Antibody substitutions against the arginine-rich site of a holo-[acyl-carrier-protein] synthase

One arginine sits at the centre of this site, approached from both antibody chains. In the starting model, a heavy-chain glutamate paired with its positive charge and a light-chain phenylalanine lay against it, while a heavy-chain arginine sat close by with the same charge. Other arginines flank it, interspersed with aromatic residues and a few acidic ones. The target was holo-[acyl-carrier-protein] synthase from Gammaproteobacteria, and the binder was an antibody Fv with one heavy and one light variable domain. Every structure and every gain, loss or tie described here is a computational estimate, not a measurement.

Target sequence: MIVSIGTDICSLSRIESAWRRFGDRFVERVLSAGERRAFYELAVANRAAYLCKRFAAKEALGKALGTGIGAGISWQHMEVRRRRGEAPEVVLSGEAKVRADAMGVERIHLSLSDEKDFALAFAVFESR
Starting design: VH: EVQLQQSGPELVKPGASVKMSCKASGYTFTTYPMHWNKQSHGKSLEWIGYINPVFGSTGYNHKFKGKATLTVDKSSSTAYMDVRTLTSEDSAVYYCGREGSEDSRYWGQGTTLTVSS VL: DVLMTQTPLSLPVSLGDQASISCRSSQTLDLSPLFNDLEWYLQKPGQSPKLLIYKISNRASGVPDRFSGSGSGTDFTLKISRVEAEDLGVYYCFQNTDDPLTFGGGTKLEIK

Here is the predicted structure of the unmutated complex.
């Protein structure tokens, strides 16, 4: 059963501006440790798109939790893992996991899409 | 570990220019922007601007546009600030500072500039 | 430019007293953007400023719990519950919400 959904669209230019302004402080806030390892393995030209997709994904997850990010829900409570050729996998921790468990969430589906100028994320929380 | 070592004191005449340095160590220089701040004797701090070493992108306080120029040398992990057309109002201690994660801020020891005829 | 007005300019205290420092911004500070910030610094004589508080109320690593920050909108407060000798110096508030980034005028905490 679908318990909740969330979606977000993120401008690549907004992400590039934040990255130019704040450097790796922005990367460290948005990306988990595992995501940062993957990020630094990318060619530099592909890093902005990666950030944009992860930003959109985590905003969508925050919306699906019903809270947005903030008020105890952190960017670091969310990790998006992806193997080549497979759908993205979401791992929640901390307060984000506590809230998802309280909602009866058993499975999280995430779809990502991007174009030259933006990225879109769509999250579905599913119960039994 | 993270250290910002600034160049020594400068005594200069009005109308001249000065270029001061901030050498970074203990981290990958290109990962964080460098900020510069001015503190006149007995006064508060004024933000001058920042430079991001990766992109060379800068942002300046409008009060310092045309007065201060920020540059970096990636090969020596050194940030520079050039202050031109000096007047006595430019006499101050100048700090470089690195932004970090949420609660980390690193400041150099300051460079004292004295502009005197 | 966002003007940050600190009061008082000088705050004489006895050791063990509670101290309270006010910072008022000339416009409402929007802290909802990811890195917009309201910070407090302590500068001891002959030293560079050191971060005490970020995001209005979060203590930086190593900062004693006798320091607390609060506020919203245009009014922000730093409190020291029991002043110790090592707390003496000049306190600055700092906004990172609008360019140019700006500091308050400073509050000197000193012994009566």
């Amino acid at each position: 059963m679908i318990v909740s959904i969330g979606t977000d669209i993120c401008s690549l230019s907004r992400i590039e501006s934040a990255w130019r302004r704040f450097g790796d402080r922005f990367v460290e806030r948005v990306l988990s440790a595992g995501e940062r390892r993957a990020f630094y393995e990318l060619a530099v030209a592909n890093r902005a798109a990666y950030l944009c997709k992860r930003f959109a994904a985590k905003e969508a997850l925050g919306k699906a939790l019903g809270t947005g990010i903030g008020a105890g829900i952190s960017w670091q409570h969310m990790e998006v893992r992806r193997r080549r050729g497979e759908a993205p996998e979401v791992v929640l921790s901390g307060e984000a996991k506590v809230r998802a468990d309280a909602m009866g969430v058993e499975r999280i589906h995430l779809s990502l899409s991007d174009e030259k100028d933006f990225a879109l994320a769509f999250a579905v929380f599913e119960s039994r | 570990e993270v250290q910002l070592q600034q160049s020594g004191p400068e005594l200069v005449k009005p109308g001249a220019s000065v270029k001061m340095s901030c050498k970074a160590s203990g981290y990958t220089f290109t990962t964080y922007p460098m900020h510069w701040n001015k503190q006149s004797h007995g006064k508060s701090l004024e933000w001058i601007g920042y430079i991001n070493p990766v992109f060379g992108s800068t942002g300046y306080n409008h009060k310092f546009k045309g007065k201060a120029t920020l540059t970096v040398d990636k090969s020596s992990s050194t940030a520079y600030m050039d202050v031109r057309t000096l007047t006595s109002e430019d006499s101050a201690v100048y700090y470089c500072g690195r932004e970090g994660s949420e609660d980390s801020r690193y400041w150099g020891q300051g460079t004292t500039l004295t502009v005197s005829s | 430019d966002v003007l940050m007005t600190q009061t008082p300019l000088s705050l004489p205290v006895s050791l063990g007293d509670q101290a309270s420092i006010s910072c008022r911004s000339s416009q409402t500070l929007d802290l909802s953007p990811l890195f917009n910030d309201l910070e407090w610094y302590l500068q001891k004589p002959g030293q560079s400023p050191k971060l005490l508080i970020y995001k209005i109320s979060n203590r930086a690593s190593g900062v004693p719990d006798r320091f607390s920050g609060s506020g919203s909108g245009t009014d922000f407060t730093l409190k020291i519950s029991r002043v110790e000798a090592e707390d003496l110096g000049v306190y600055y508030c700092f906004q990172n919400t609008d360019d140019p980034l700006t500091f308050g005028g400073g509050t000197k905490l000193e012994i009566k």

Residues are numbered sequentially along each chain as shown. The central arginine is target R25. In the starting model, heavy E99 formed a salt bridge with it, heavy G100 gave it a backbone hydrogen bond, and heavy R105 was the like-charged neighbour. Heavy E102 paired with target R29, and the side chain of heavy N52 hydrogen-bonded to the backbone of target W19 and R20. Each candidate below was compared with the template, meaning the best design so far.

The first candidate combined heavy T31R, heavy P33Q, light L34D and light L101Q. The short version for this group: likely worse binding. In the template, heavy T31 in CDR-H1 shared a backbone hydrogen bond with target D24, and heavy P33 lay against target F22 and G23. Light L34 in CDR-L1 covered target F26, R29 and W75, while light L101 in CDR-L3 only grazed target R21. The variant's placement was too uncertain to give new contacts. Putting a charged aspartate where leucine had met two aromatic residues may have hurt, but the group does not isolate it. The template stayed.

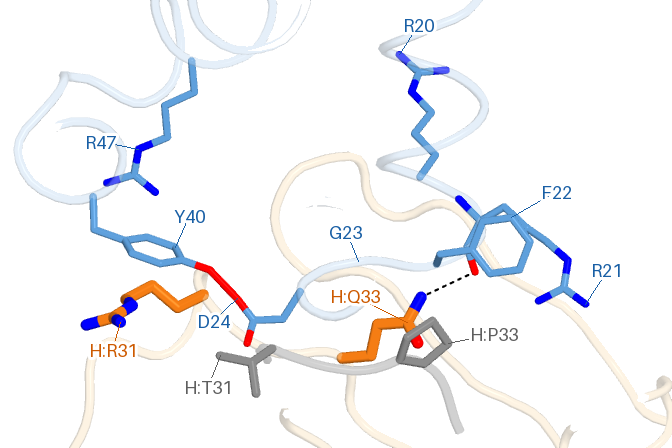
Heavy P33Q and T31R near target R20, R21, F22, G23, D24, Y40 and R47, with old side chains gray, new ones orange and target residues blue. These views use one predicted model apiece and draw its polar contacts as dashes; some don't hold up in repeat predictions, and the text doesn't count them.

The next candidate carried heavy S57I alone. The S57I variant's binding to the target was predicted to underperform the template, which was kept. Heavy S57, in CDR-H2, made only slight contact with target R20, and the isoleucine variant had no reliable modelled pose. One possible reason is that a bulkier, greasy side chain suited the edge of a charged arginine less well than a small polar one.

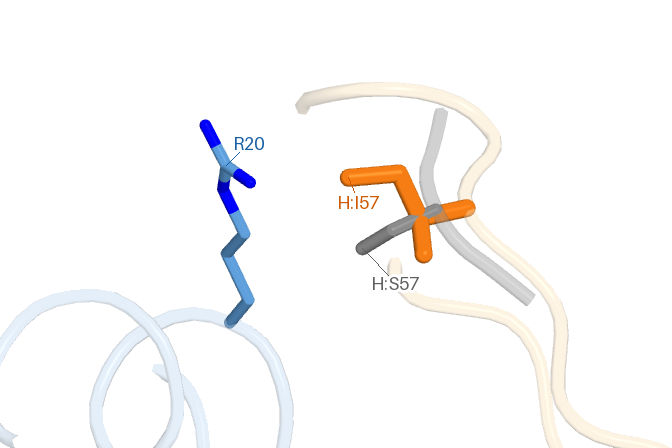
Heavy S57I beside target R20.

Heavy Y32K followed, again as a single substitution. The model suggested that Y32K left affinity for the target lower than before, so the template did not change. Heavy Y32, in CDR-H1, rested against target D24, R25 and E28 and hydrogen-bonded to E28. No dependable contacts could be read for the lysine. It could in principle pair with the acidic residues, but it also brought positive charge towards R25 and gave up the aromatic ring.

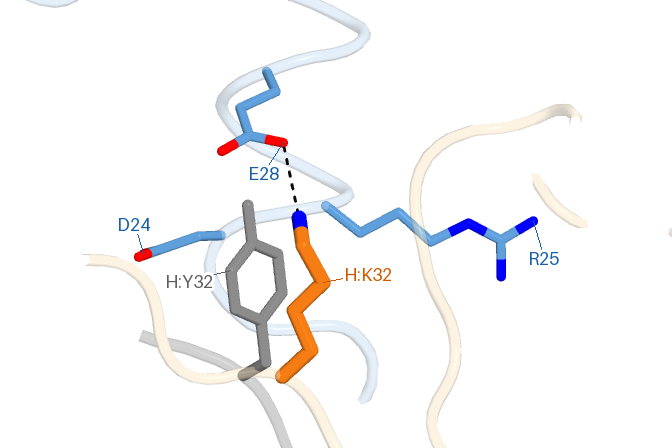
Heavy Y32K beside target D24, R25 and E28.

Heavy Y50H was then scored against the template. Its predicted binding was judged worse, and the template was retained. Heavy Y50, in CDR-H2, laid its ring against target R21. The model did not place the histidine variant with confidence. Histidine's smaller, more polar ring probably offered less surface to the arginine.

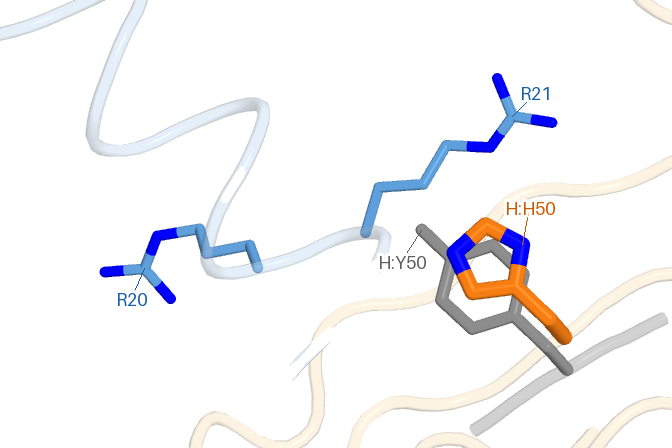
Heavy Y50H beside target R20 and R21.

The following candidate joined heavy Y50K, heavy S101G and light F35L. Here the combination was predicted to lower binding, and the template stood. Heavy Y50 had covered target R21, heavy S101 in CDR-H3 had lightly touched target R25 and E28, and light F35 in CDR-L1 had packed among target F22, R25, F26 and R29. The new contacts were unresolved. Lysine at heavy 50 set positive charge near positive R21, a plausible cost, though the three changes cannot be separated.

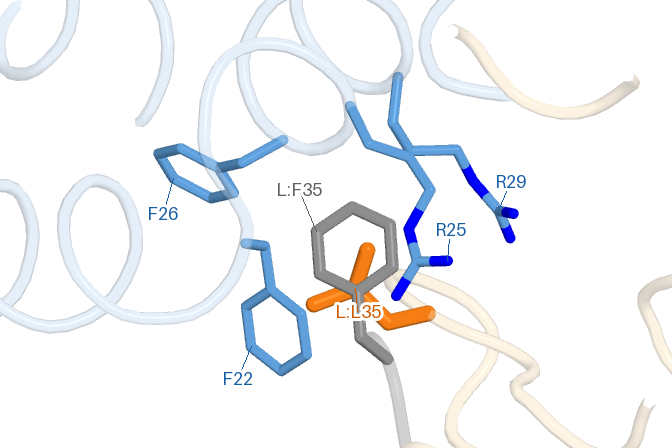
Light F35L beside target F22, R25, F26 and R29.

Heavy F55L was tested alone. The short version for F55L: likely worse binding, with no change of template. Heavy F55, in CDR-H2, had lain across target W19 and R20; where leucine would settle was left unclear by the model. Leucine is greasy too, so the loss may reflect the missing aromatic ring, which suits both a tryptophan and an arginine.

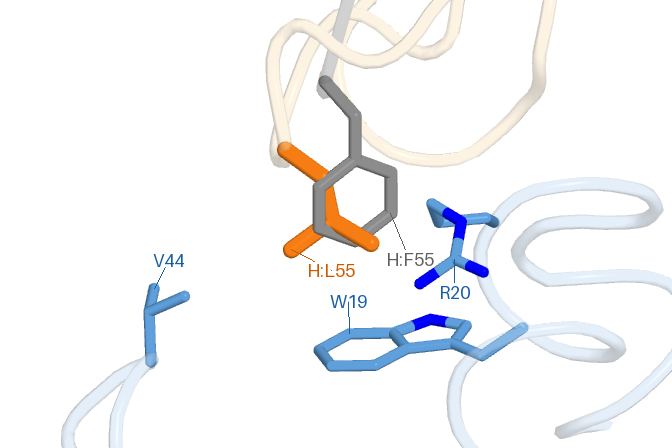
Heavy F55L beside target W19, R20 and V44.

Four substitutions came next: heavy S57T, heavy R105E, light L34Y and light F35L. The combined variant's binding to the target was predicted to underperform the template, which carried on. Heavy S57 had brushed target R20, and heavy R105 in CDR-H3 had sat near like-charged target R25. Light L34 had covered target F26, R29 and W75 and hydrogen-bonded to R29 through its backbone, while light F35 had packed on F22, R25, F26 and R29. With no trustworthy pose for the variant, the contacts do not explain the result. Glutamate at heavy 105 should have suited R25 by charge, but any such benefit was not visible in the group.

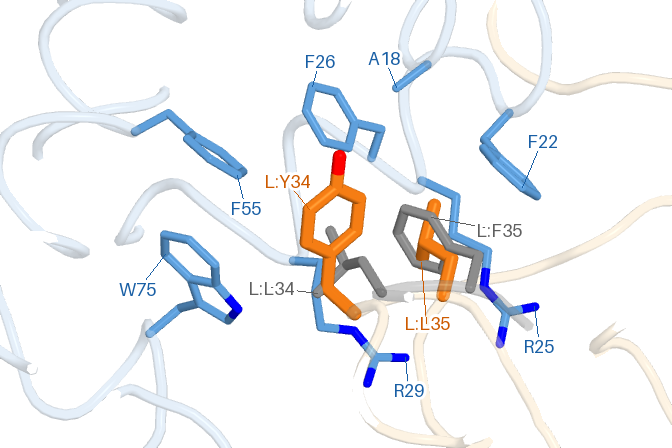
Light F35L and L34Y near target A18, F22, R25, F26, R29, F55 and W75.

Heavy S57R was a single substitution. The model suggested that S57R left affinity for the target lower than before, and the template was unchanged. Serine had made only light contact with target R20. The arginine's position was not settled, but a second positive charge beside R20 would be expected to repel it.

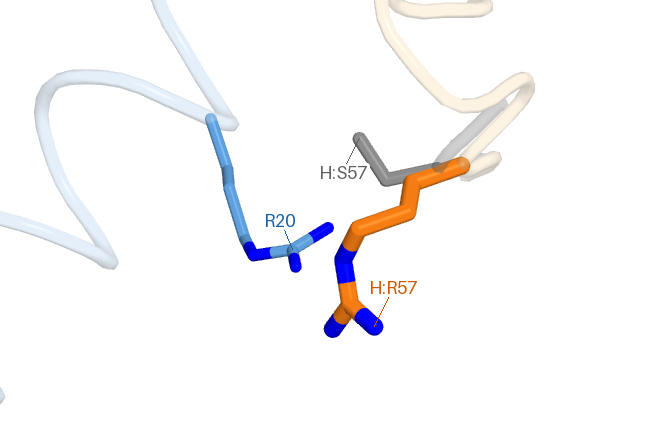
Heavy S57R beside target R20, with the variant laid onto the earlier design's pose.

A candidate with heavy V54L, light P33F and light L34F was then scored against the template. Its predicted binding was judged better, and it became the new template. Heavy V54, in CDR-H2, had made no steady contact with the target; L54 packed on target W19. Light P33 had no steady contact, and neither did F33. Light F34 kept leucine's hold on target F26, R29 and W75 and added V30, though the leucine's backbone hydrogen bond to R29 was no longer seen. Larger hydrophobic side chains probably covered more of this aromatic surface, but the three changes share the credit.

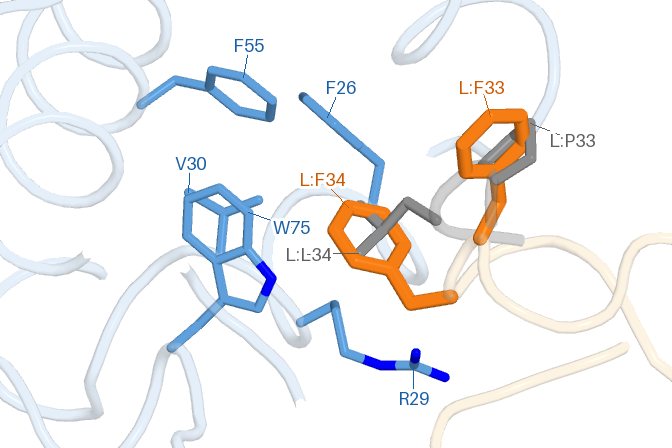
Light L34F and P33F near target F26, R29, V30, F55 and W75.

On that template, heavy Y32W, light F35Y and light D99A were combined. Here the set was predicted to lower binding, so the template remained. Heavy W32 still lay against target D24 and R25 but lost tyrosine's hydrogen bond to E28. Light Y35 kept contact with target F22 and F26. Light A99, in CDR-L3, could not replace aspartate's salt bridge with target R21, and the backbone hydrogen bond from heavy G100 to R25 also disappeared. Lost polar and charged contacts probably outweighed the packing that survived.

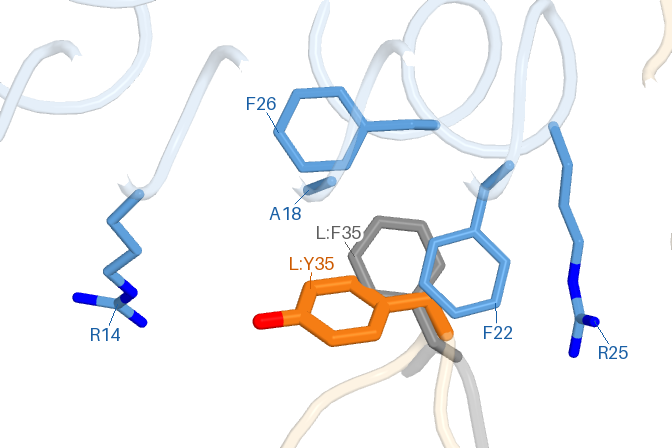
Light F35Y near target R14, A18, F22, R25 and F26.

Another group held heavy Y32K, heavy Y50F, light F34I and light D99N. The short version for this group: likely worse binding, and the template was not replaced. Heavy K32 exchanged tyrosine's packing on target D24 and R25, and its hydrogen bond to E28, for a salt bridge with E28. Heavy F50 still covered target R21. Light I34 kept F26, R29 and W75 but lost V30, and light N99 lost the salt bridge with R21. The new charge pair apparently did not make up for these losses, though no single change can be blamed.

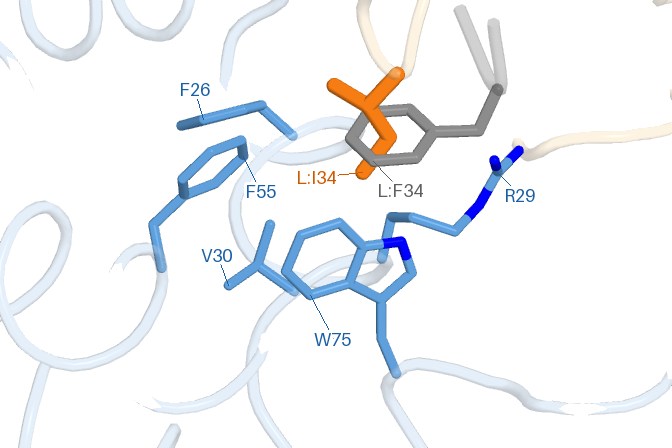
Light F34I near target F26, R29, V30, F55 and W75.

Heavy S57R was tried again, now on the improved template. The S57R variant's binding to the target was predicted to fall far below the template, which was kept. Serine's light touch on target R20 was the only contact on record at this position, and the variant again lacked a firm pose. Repulsion between the two arginines remains the simplest inference.

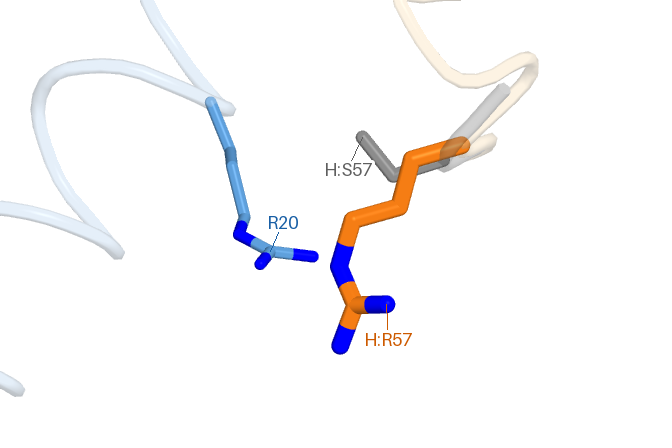
Heavy S57R beside target R20, with the variant laid onto the earlier design's pose.

Heavy F55Y came next, alone. The model suggested that F55Y left affinity for the target higher than before, and it became the template. The binder shifted on the target. Y55 gave up phenylalanine's packing on target W19 and R20 and hydrogen-bonded to target D24. Heavy P33 now met R21, heavy Y50 reached R20, and heavy N52 bonded to the backbone of R21. In exchange, heavy T31 lost its backbone hydrogen bond and packing at D24, and heavy Y32 also left D24. Tyrosine's hydroxyl, which phenylalanine lacks, probably allowed the new bond.

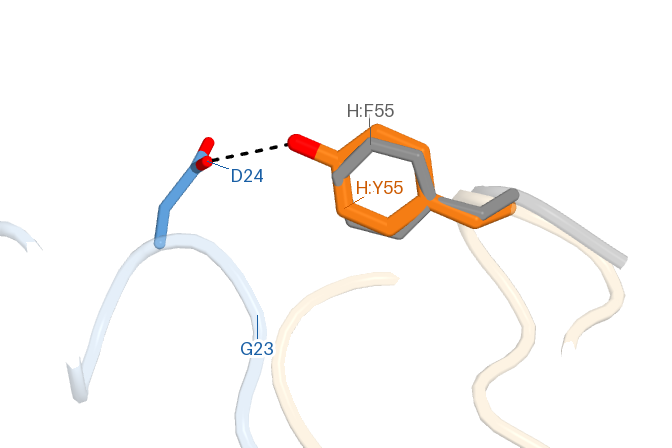
Heavy F55Y near target G23 and D24, with the old binder laid onto the new pose.

The next candidate, with heavy T31R, heavy P33V, heavy Y55F and light D99L, was scored against that template. Its predicted binding was judged better, and it was carried forward. The pose shifted again. Heavy R31 regained the backbone hydrogen bond with target D24 and packed on D24 and Y40, where T31 had only skimmed R25. Heavy V33 moved from R21 to F22, and heavy F55 traded its bond to D24 for packing on W19 and R20. Light L99 lightly touched R21, where D99 had held nothing steady. Heavy Y32 recovered E28, while heavy Y50 let go of R20. Arginine's positive charge suits acidic D24, but T31R had fared worse in an earlier group, so the credit stays shared.

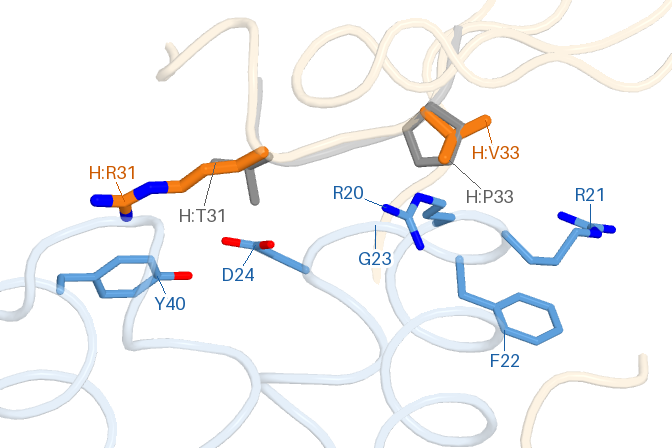
Heavy P33V and T31R near target R20, R21, F22, G23, D24 and Y40, with the old binder laid onto the new pose.

Heavy R31H, heavy V33Y and heavy Y50F were then combined. Here the trio was predicted to lower binding sharply, leaving the template in place. It removed the arginine beside target D24 and Y40, the valine on F22 and the tyrosine on R21. No replacement contacts could be trusted, so the contacts do not show which change mattered most.

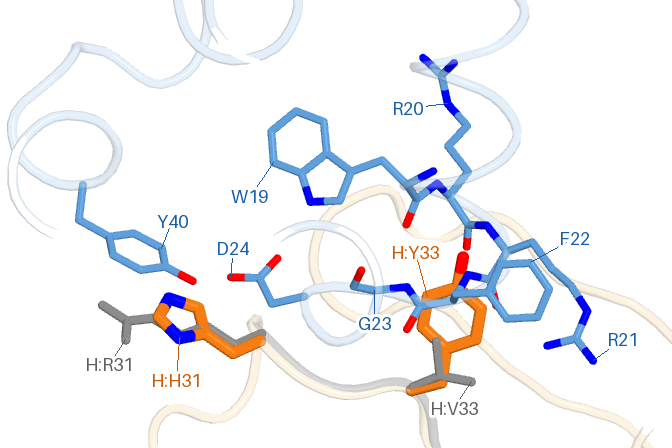
Heavy V33Y and R31H near target W19, R20, R21, F22, G23, D24 and Y40, with the variant laid onto the earlier design's pose.

The best design overall was therefore the one carrying heavy R31, V33, L54 and F55 with light F33, F34 and L99. It was predicted to bind far better than the starting design.

Final design: VH: EVQLQQSGPELVKPGASVKMSCKASGYTFTRYVMHWNKQSHGKSLEWIGYINPLFGSTGYNHKFKGKATLTVDKSSSTAYMDVRTLTSEDSAVYYCGREGSEDSRYWGQGTTLTVSS VL: DVLMTQTPLSLPVSLGDQASISCRSSQTLDLSFFFNDLEWYLQKPGQSPKLLIYKISNRASGVPDRFSGSGSGTDFTLKISRVEAEDLGVYYCFQNTDLPLTFGGGTKLEIK

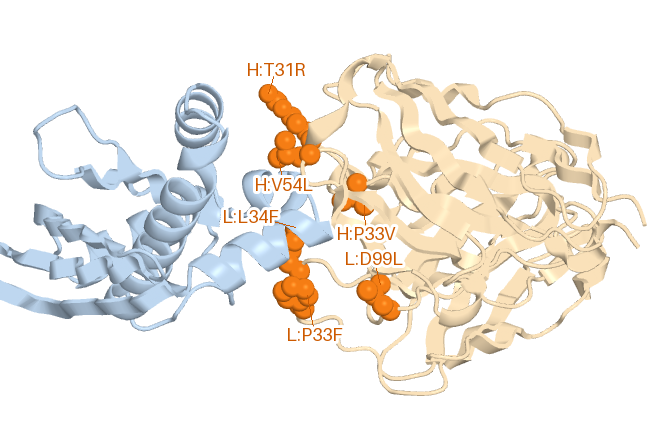
The whole final complex, with the target pale blue, the binder pale orange and the side chains that differ from the start shown as orange spheres.

Taken together, the predictions favor a binder that meets this target's arginines with aromatic rings and acids, and its acidic residues with hydrogen bonds or positive charge. At heavy 32, tyrosine is favored for reaching target E28: lysine was predicted worse alone, and both lysine and tryptophan were in groups that fell. Heavy 50 also favors tyrosine over target R21. Histidine failed alone in the model, while lysine and phenylalanine appeared only in losing groups. Heavy 55 favors an aromatic ring, since leucine was predicted worse; tyrosine and phenylalanine each appeared in an improved design, so the choice seems to depend on the pose. Heavy 57 is best left as serine, because isoleucine and arginine were each predicted worse alone and threonine did no better in a group.

Other lessons are less certain because edits came together. Leucine at heavy 54, facing target W19, and phenylalanine at light 34 came in with a gain, while aspartate, tyrosine and isoleucine at light 34 came with losses. Light 35 favors phenylalanine against target F22, R25, F26 and R29, since leucine and tyrosine both sat in weaker groups. Arginine at heavy 31 and valine at heavy 33 look useful in the final setting, beside target D24 and F22. Heavy E99 and N52 were never varied, but their modelled contacts with R25 and with the backbone of W19 and R20 argue for keeping them. What the predictions advise against most clearly is added positive charge beside target R20.